# Minibinder design against a Flavobacteriales Arm DNA-binding domain

This site asks a binder to handle two kinds of chemistry at once. The target, an Arm DNA-binding domain-containing protein from Flavobacteriales, presents hydrophobic helix faces beside strands and loops rich in lysine and arginine. A binder has to cover the nonpolar surface while accommodating the charged groups next to it.

Target sequence: MLESSFGLTFFLKVPRKKSNLRYIYLRITVDGIPKETSTKRKWDITRWDQKAERAIGTKEDSKIINFFLTAIETKVNQYRNDLLYAEHSITSQKIIDFIMGRLVPKVKVLEEFLNHNNELRALVDVGEYAIGTHECKFR

Starting binder, a helical minibinder of 93 residues: SYLLLLVAMFFFSNDVEDITEEDIDFFVKLAKKDPKVYKSVLTAMNDYKEYLEEKLEELKDEKNKDEEKIEKTKKDIKIIKKHMKYFKEKMKQ

Predicted starting complex, target first:
């Protein structure tokens, strides 16, 4: 019987050239198969808590990066639950493909949504939408 | 703010080749109203460029070089540099 597992880890990848600024990576492991992707954001190793998998401190940049990481984690967990509910197979590659393609609608779609709805409320909603506007759902 | 999160999520979720001038125009509009957005967009683009440059060095050092990935990465570096230049030029207008 194969052991079923799911892991999600944020970490600072050791750079090829020595630097205190490292890229934040996401690792998704499903049934022992890891897949990694870069968030393309740098962070200072002296301001990182690997046990928490988060930036240290209450400065604005720490709060923003932590909110960003939490948003990714939430979307990953939502997608994983969707796969479980639909009785679809779960692989680390599926989860990586999802987050690389569906976390934020294109800016043009966002601009059209903002023009249709009030600016502030639409910006909050876009942070949680997959790709597309209301109209894109009916293509 | 949610705008700073939007910048971060956009550059995480999009391949460089899929970013358009219209996308950059949107960020120009926001950046003209909020200096924090301006700084965030520049930082995100520069971090992305440096990520691609480091990836290129890694690919060139591999024993069994993947020439297709090398050429794509070179192309992406050119594209992100073009986007950065376009953003800076539009901010001056």
């Amino acid at each position: 019987m194969l052991e079923s597992s799911f892991g999600l880890t944020f970490f600072l990848k050791v750079p090829r050239k020595k630097s205190n600024l490292r890229y934040i990576y996401l690792r998704i492991t499903v049934d022992g198969i890891p897949k990694e992707t870069s968030t393309k954001r740098k962070w200072d190793i002296t301001r990182w808590d690997q046990k928490a998998e988060r930036a240290i401190g209450t400065k604005e940049d720490s709060k923003i990066i932590n909110f960003f990481l939490t948003a990714i984690e939430t979307k990953v967990n939502q997608y994983r639950n969707d796969l479980l509910y639909a009785e679809h197979s779960i692989t680390s590659q599926k989860i990586i493909d999802f987050i690389m393609g569906r976390l934020v609608p294109k800016v043009k779609v966002l601009e059209e949504f903002l023009n249709h709805n009030n600016e502030l409320r639409a910006l909050v909603d876009v942070g949680e939408y997959a790709i597309g506007t209301h109209e894109c759902k009916f293509r | 703010s949610y705008l700073l999160l939007l910048v971060a999520m956009f550059f995480f979720s999009n391949d460089v080749e899929d970013i358009t001038e219209e996308d950059i125009d949107f960020f120009v509009k926001l950046a003209k109203k909020d200096p924090k957005v301006y700084k965030s967009v520049l930082t995100a683009m520069n971090d992305y460029k440096e990520y691609l440059e480091e990836k290129l060095e890694e690919l060139k050092d591999e024993k069994n070089k993947d020439e297709e990935k090398i050429e794509k990465t070179k192309k992406d570096i050119k594209i992100i540099k073009k986007h950065m230049k376009y953003f800076k030029e539009k901010m001056k207008q």

All structures here are computed models of the complex, and all binding outcomes are predictions drawn from them rather than measurements. Each candidate is made from the best design so far, the incumbent, and is compared with it. Substitutions are always in the binder, and target residues are identified as such.

Candidate 1. Mutant: D47→M; predicted classification: strongly affinity-reducing. In the incumbent, D47 of helix 3 lies against target K42 and hydrogen-bonds to its backbone, while its own backbone bonds to target Y23. The variant has no reliable docked position. Methionine cannot reproduce the carboxylate's hydrogen bonding, which suggests that this side chain helps anchor the helix.

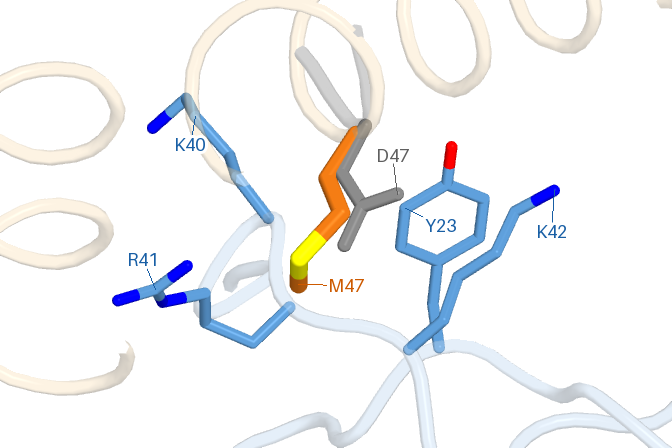
D47→M laid onto the incumbent's pose near target Y23, K40, R41 and K42, with the old side chain gray, the new one orange and target residues blue. The close-ups each come from a single predicted structure, whose polar contacts are dashed; only those that persist from model to model count as bonds in the text.

Candidate 2. Against the incumbent, F12→Q/N14→Q ranks far lower for predicted binding. F12 of helix 1 fills a largely hydrophobic pocket formed by target T37, T39, F68, I72, I99, M100 and L103. Q12 lies against target K40 and R41 instead, and binder A8 loses target F68. Loop position 14 only grazes target K106 either way, so the vacated pocket is the likelier cause.

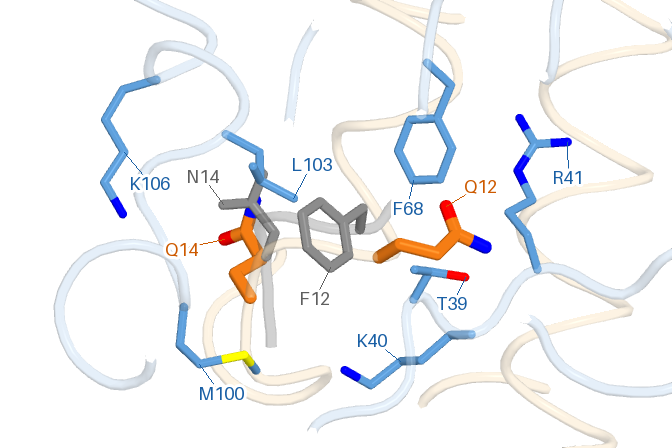
F12→Q/N14→Q with target T39, K40, R41, F68, M100, L103 and K106.

Candidate 3. The E50→Q/E58→R variant is predicted to be a much weaker binder than the incumbent. In helix 3, E50 forms a salt bridge with target K42 and E58 rests against target R16. The variant cannot be placed with confidence. Removing two acids and putting an arginine near another arginine plausibly spoils the charge match, though the substitutions are not separated.

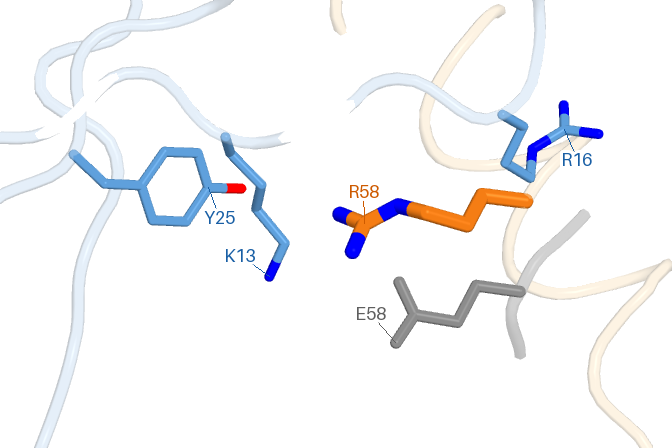
E58→R with target K13, R16 and Y25.

Candidate 4. A44→G/E54→K/E58→N likely makes the binder much looser than the incumbent. A44 only brushes target R41, E54 sits at the edge of target R16, Y23 and K42, and E58 contacts target R16. No dependable complex emerges. Helix 3 again loses negative charge opposite basic residues, and glycine may also destabilize the helix.

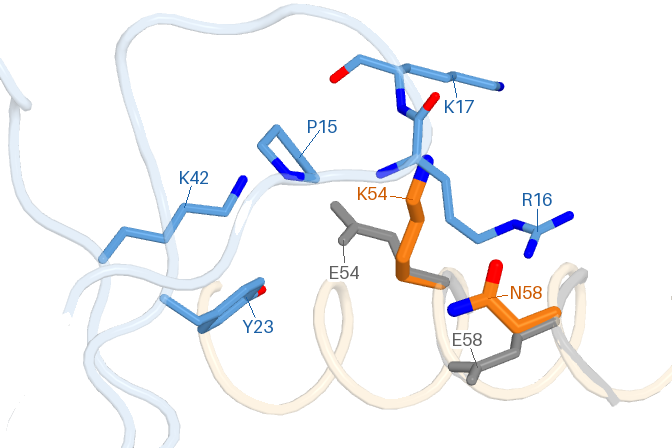
E54→K and E58→N laid onto the incumbent's pose, with target P15, R16, K17, Y23 and K42.

Candidate 5. Computationally, the binder carrying E57→D binds comparably to the incumbent. E57 of helix 3 has only marginal contact with target R16 and K17, and D57 remains just within reach of R16. A shorter side chain with the same charge apparently matters little at this peripheral position.

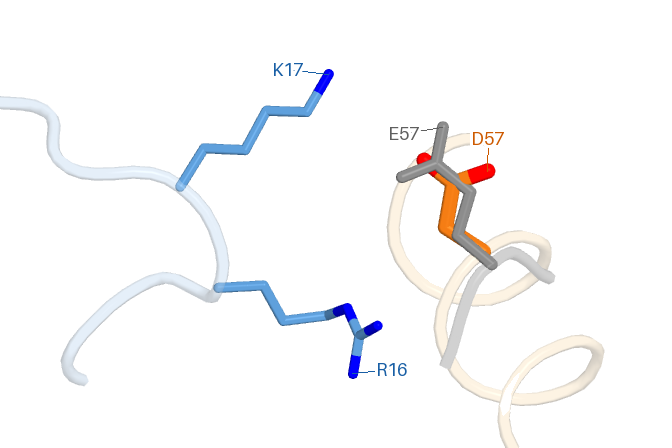
E57→D with target R16 and K17.

Candidate 6. D23→V/E50→L is predicted to strongly disfavor binding to the target. In the incumbent, D23 of helix 2 pairs with target K106 and E50 with target K42. The variant has no trustworthy pose, so its contacts offer no explanation. Branched nonpolar groups may sit poorly beside these lysines, but it does not follow that either salt bridge is essential.

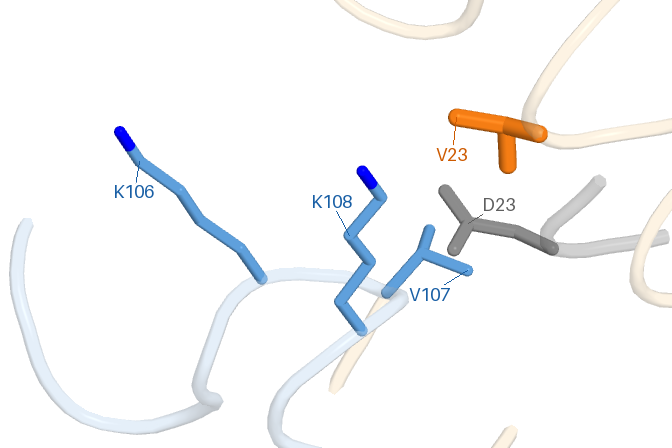
D23→V with target K106, V107 and K108.

Candidate 7. Mutant: E54→R; predicted classification: strongly affinity-reducing. E54 makes only glancing contact with target R16, Y23 and K42, yet this lone substitution leaves the binder without a confident placement. Repulsion from the basic patch is a reasonable inference, and it also fits the lysine at this position in candidate 4. Charge can matter even where direct contact is slight.

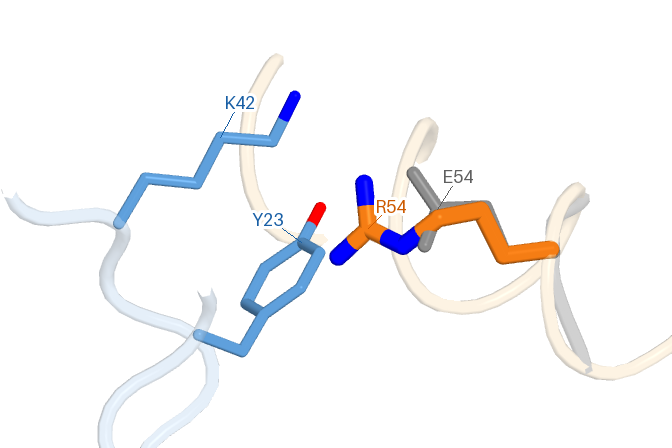
E54→R laid onto the incumbent's pose, with target Y23 and K42.

Candidate 8. The K36→H/E58→D variant ranks about level with the incumbent for predicted binding. K36 of helix 3 has a salt bridge to target E60, whereas H36 makes no persistent contact. D58 stays against target R16 and adds a salt bridge to it. The loss and gain may cancel, or both may be small.

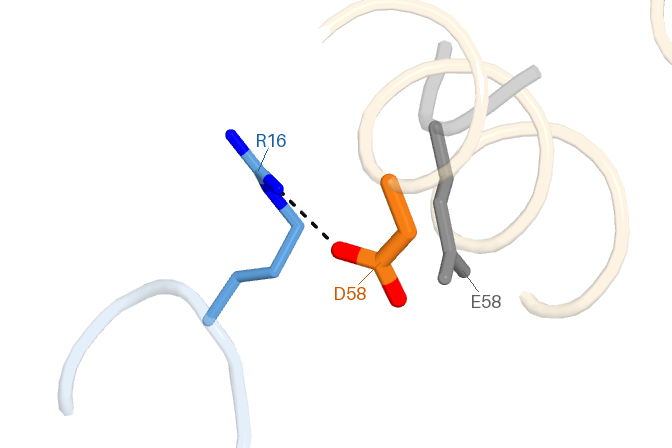
E58→D with target R16.

Candidate 9. The N14→Q variant is predicted to bind no differently from the incumbent. Both amides merely skim target K106. Since this substitution is harmless alone, the large loss in candidate 2 points to F12→Q.

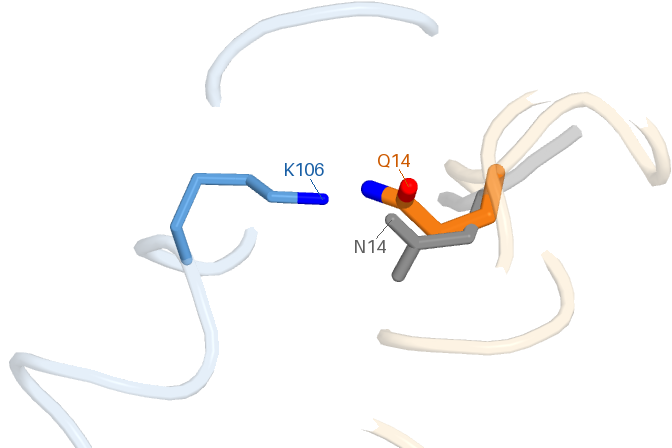
N14→Q with target K106.

Candidate 10. N14→K likely makes the binder tighter than the incumbent. The faint contact of this loop position moves from target K106 to target M100, and binder S13 now rests on target L103. Binder D18 loses its backbone hydrogen bond to target K106, and D23 loses its salt bridge to the same residue. The loop may settle closer to the hydrophobic patch, but the contacts do not clearly explain the gain. N14→K is carried forward.

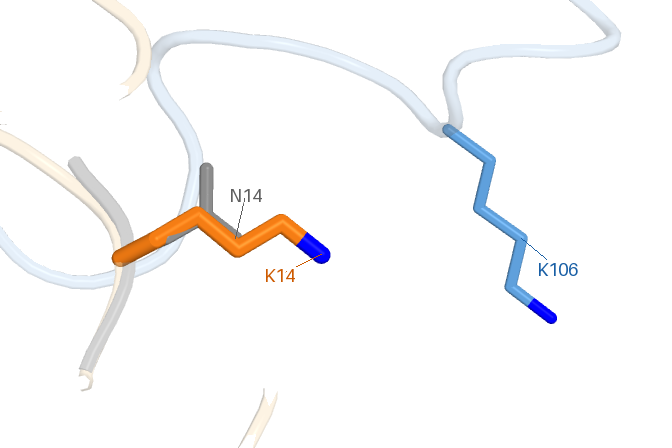
N14→K with target K106.

Candidate 11. In the models, the binder carrying L6→F/E50→D binds about as well as the incumbent. L6 of helix 1 contacts target L110, and the larger F6 reaches target V104 and P105 as well, while binder S13 loses target L103. D50 preserves the packing and salt bridge with target K42. There seems to be room for the ring, with no net benefit in this pairing.

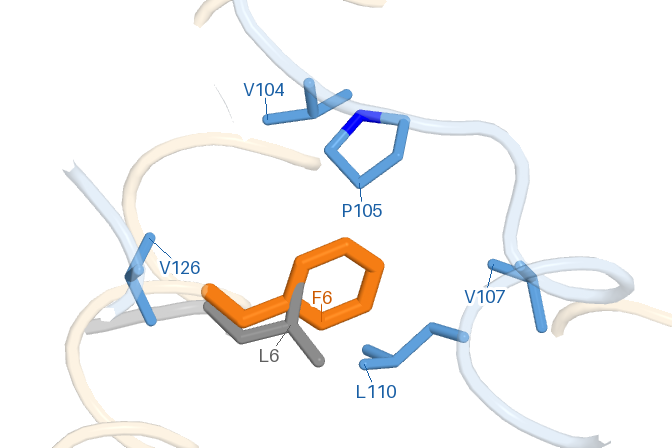
L6→F with target V104, P105, V107, L110 and V126.

Candidate 12. L4→Q/L5→F/F26→Y is predicted to disfavor binding. In helix 1, Q4 still lies on target I64, and F5 adds target A71 to the leucine's contacts with target F67 and F68. In helix 2, Y26 retains target V107 and E111 and gains hydrogen bonds to E111, but gives up the phenylalanine's contacts with target L110 and L114. Added polarity on hydrophobic surfaces may cost more than the new bonds return, although no single substitution can be blamed.

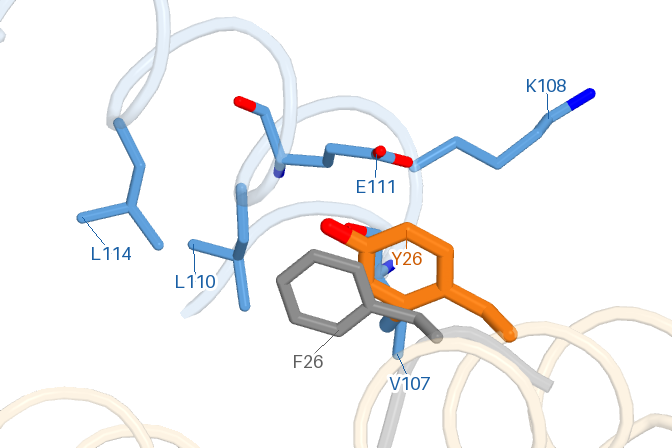
F26→Y with target V107, K108, L110, E111 and L114.

Candidate 13. Mutant: L3→G/L4→V/E57→D; predicted classification: affinity-neutral. G3 loses the leucine's slight contact with target L114, V4 keeps the contact with target I64, and D57 remains on the fringe of target R16. A smaller hydrophobic residue appears sufficient at position 4, and position 3 seems to contribute little.

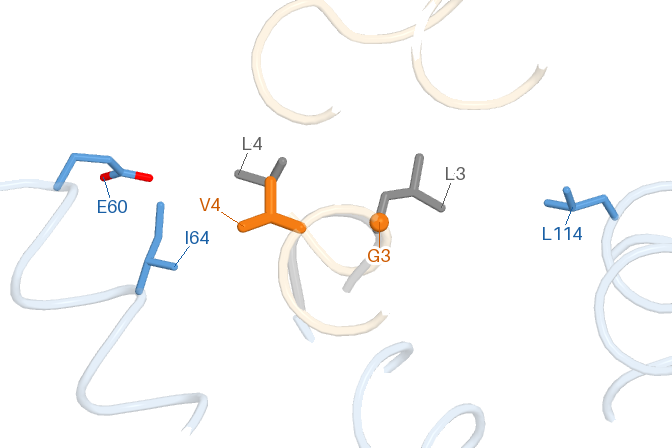
L4→V and L3→G with target E60, I64 and L114.

Candidate 14. Compared with the incumbent, Y2→F ranks about equally for predicted binding. Although Y2 touches target V124 in the starting design, it has no lasting target contact in the incumbent, and neither does F2. Removing the hydroxyl therefore changes little at the interface.

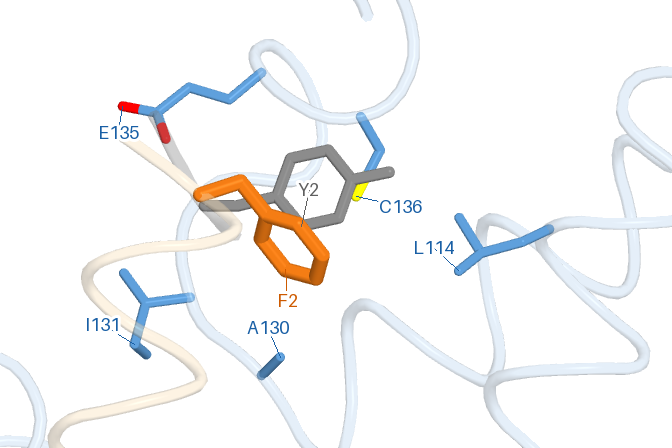
Y2→F with target L114, A130, I131, E135 and C136.

Candidate 15. The Y2→F/A8→Q variant is predicted to be a stronger binder than the incumbent. F2 still makes no regular contact. Q8 of helix 1 keeps the alanine's contact with target F68 and extends to target R41, resting against it and forming a hydrogen bond. Y2→F alone is neutral, so A8→Q probably supplies the gain by spanning nonpolar and charged surfaces. Both substitutions enter the incumbent.

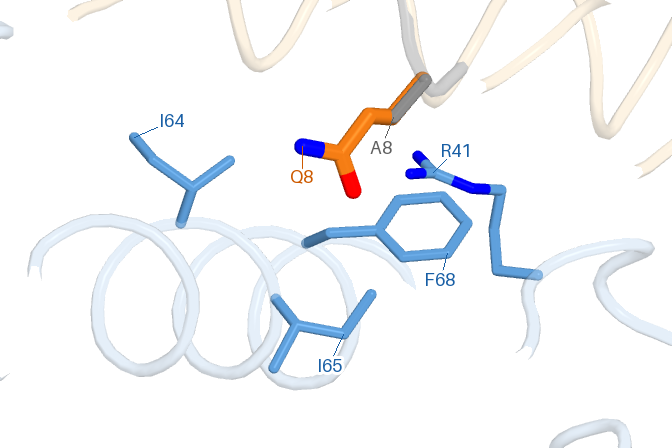
A8→Q with target R41, I64, I65 and F68.

Candidate 16. L6→A/F12→H/K36→R likely makes the binder far looser than the incumbent. In the incumbent, L6 covers target L110, K36 pairs with target E60, and F12 fills its pocket while its backbone hydrogen-bonds to target K40. The variant yields no reliable arrangement. A smaller, more polar ring in the pocket is the leading suspect, in line with candidate 2, but trimming L6 or altering K36 could contribute.

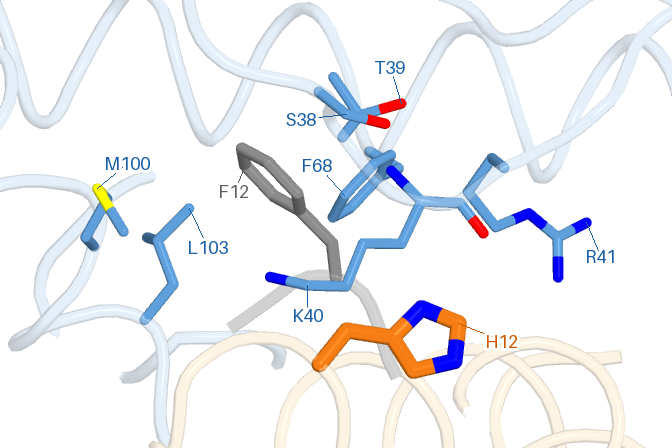
F12→H with target S38, T39, K40, R41, F68, M100 and L103.

Candidate 17. Computationally, the binder carrying L4→I/D15→E/T43→I binds more favorably than the incumbent. I4 stays on target I64, E15 in the loop comes just within reach of target M100, and I43 of helix 3 grazes target R41 as threonine does. Elsewhere, binder S13 gains a hydrogen bond to the backbone of target G101 and E54 gains a salt bridge to target K42, while Q8 stops packing against target R41. A subtle reseating may explain the result, with no substitution isolated. All three are carried forward.

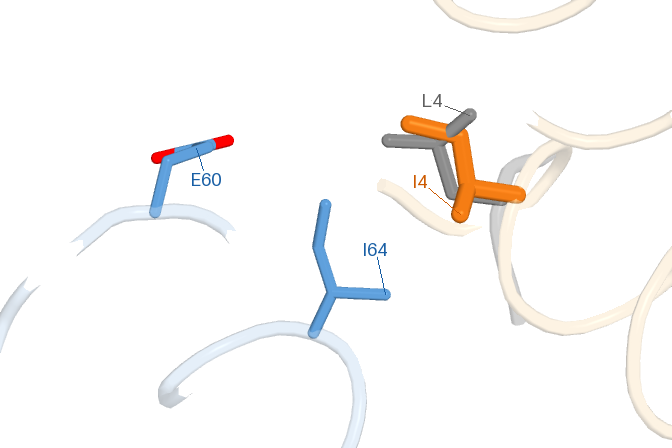
L4→I with target E60 and I64.

Candidate 18. S13→T/K49→R/E50→G is predicted to have a neutral influence on binding. T13, at the end of helix 1, keeps target L103 and trades the serine's hydrogen bonds to the backbone of target I99 and G101 for contact with target M100. Position 49 stays clear of the target. G50 only brushes target Y23, and both positions 50 and 54 lose their salt bridges to target K42. New packing may compensate, as binder F10 meets target V107, F12 meets target M100 and E54 meets target Y23. The E50 salt bridge appears dispensable in this setting.

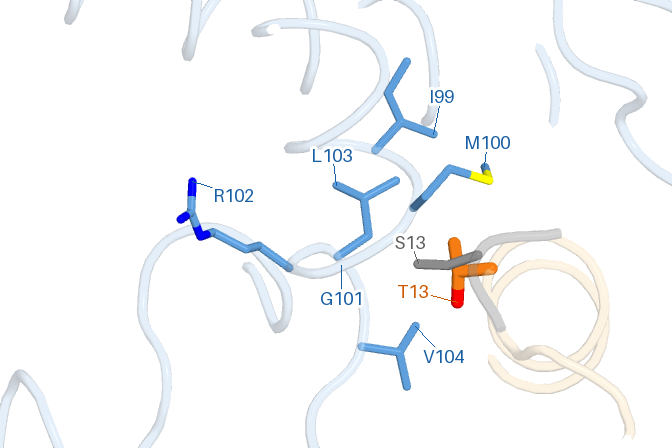
S13→T with target I99, M100, G101, R102, L103 and V104.

The best design overall is candidate 17, which differs from the start by Y2→F/L4→I/A8→Q/N14→K/D15→E/T43→I. It is predicted to bind far better than the starting design, and its interface is modeled with confidence.

Final binder sequence: SFLILLVQMFFFSKEVEDITEEDIDFFVKLAKKDPKVYKSVLIAMNDYKEYLEEKLEELKDEKNKDEEKIEKTKKDIKIIKKHMKYFKEKMKQ

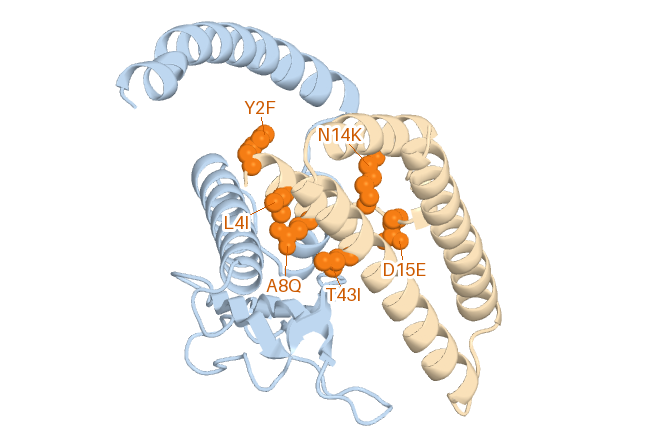
The whole final complex, with the target pale blue, the binder pale orange and side chains that differ from the start shown as orange spheres.

On the target's hydrophobic face, the predictions favor phenylalanine at binder position 12, in the pocket around target F68, I72, I99 and L103. Nonpolar residues at binder positions 4, 5, 6 and 9 cover target I64, F67, F68, A71, I72 and L110, with some latitude in size at 4 and 6. Binder F26 extends this cover to target V107 and L114. At the boundary with the charged surface, glutamine is favored at binder position 8, where it can reach target R41, and lysine is favored at loop position 14 for less evident reasons.

Opposite target R16, R41 and K42, the predictions favor an acidic helix 3, with aspartate at position 47, glutamate at 54 and either acid at 58. Binder Y48 and Y51 rest against target K40 alongside these acids, and position 50 is more forgiving. The changes to avoid, on these predictions, are polar replacements for F12, a nonpolar replacement for D47, and positive charge facing the basic patch, above all at position 54.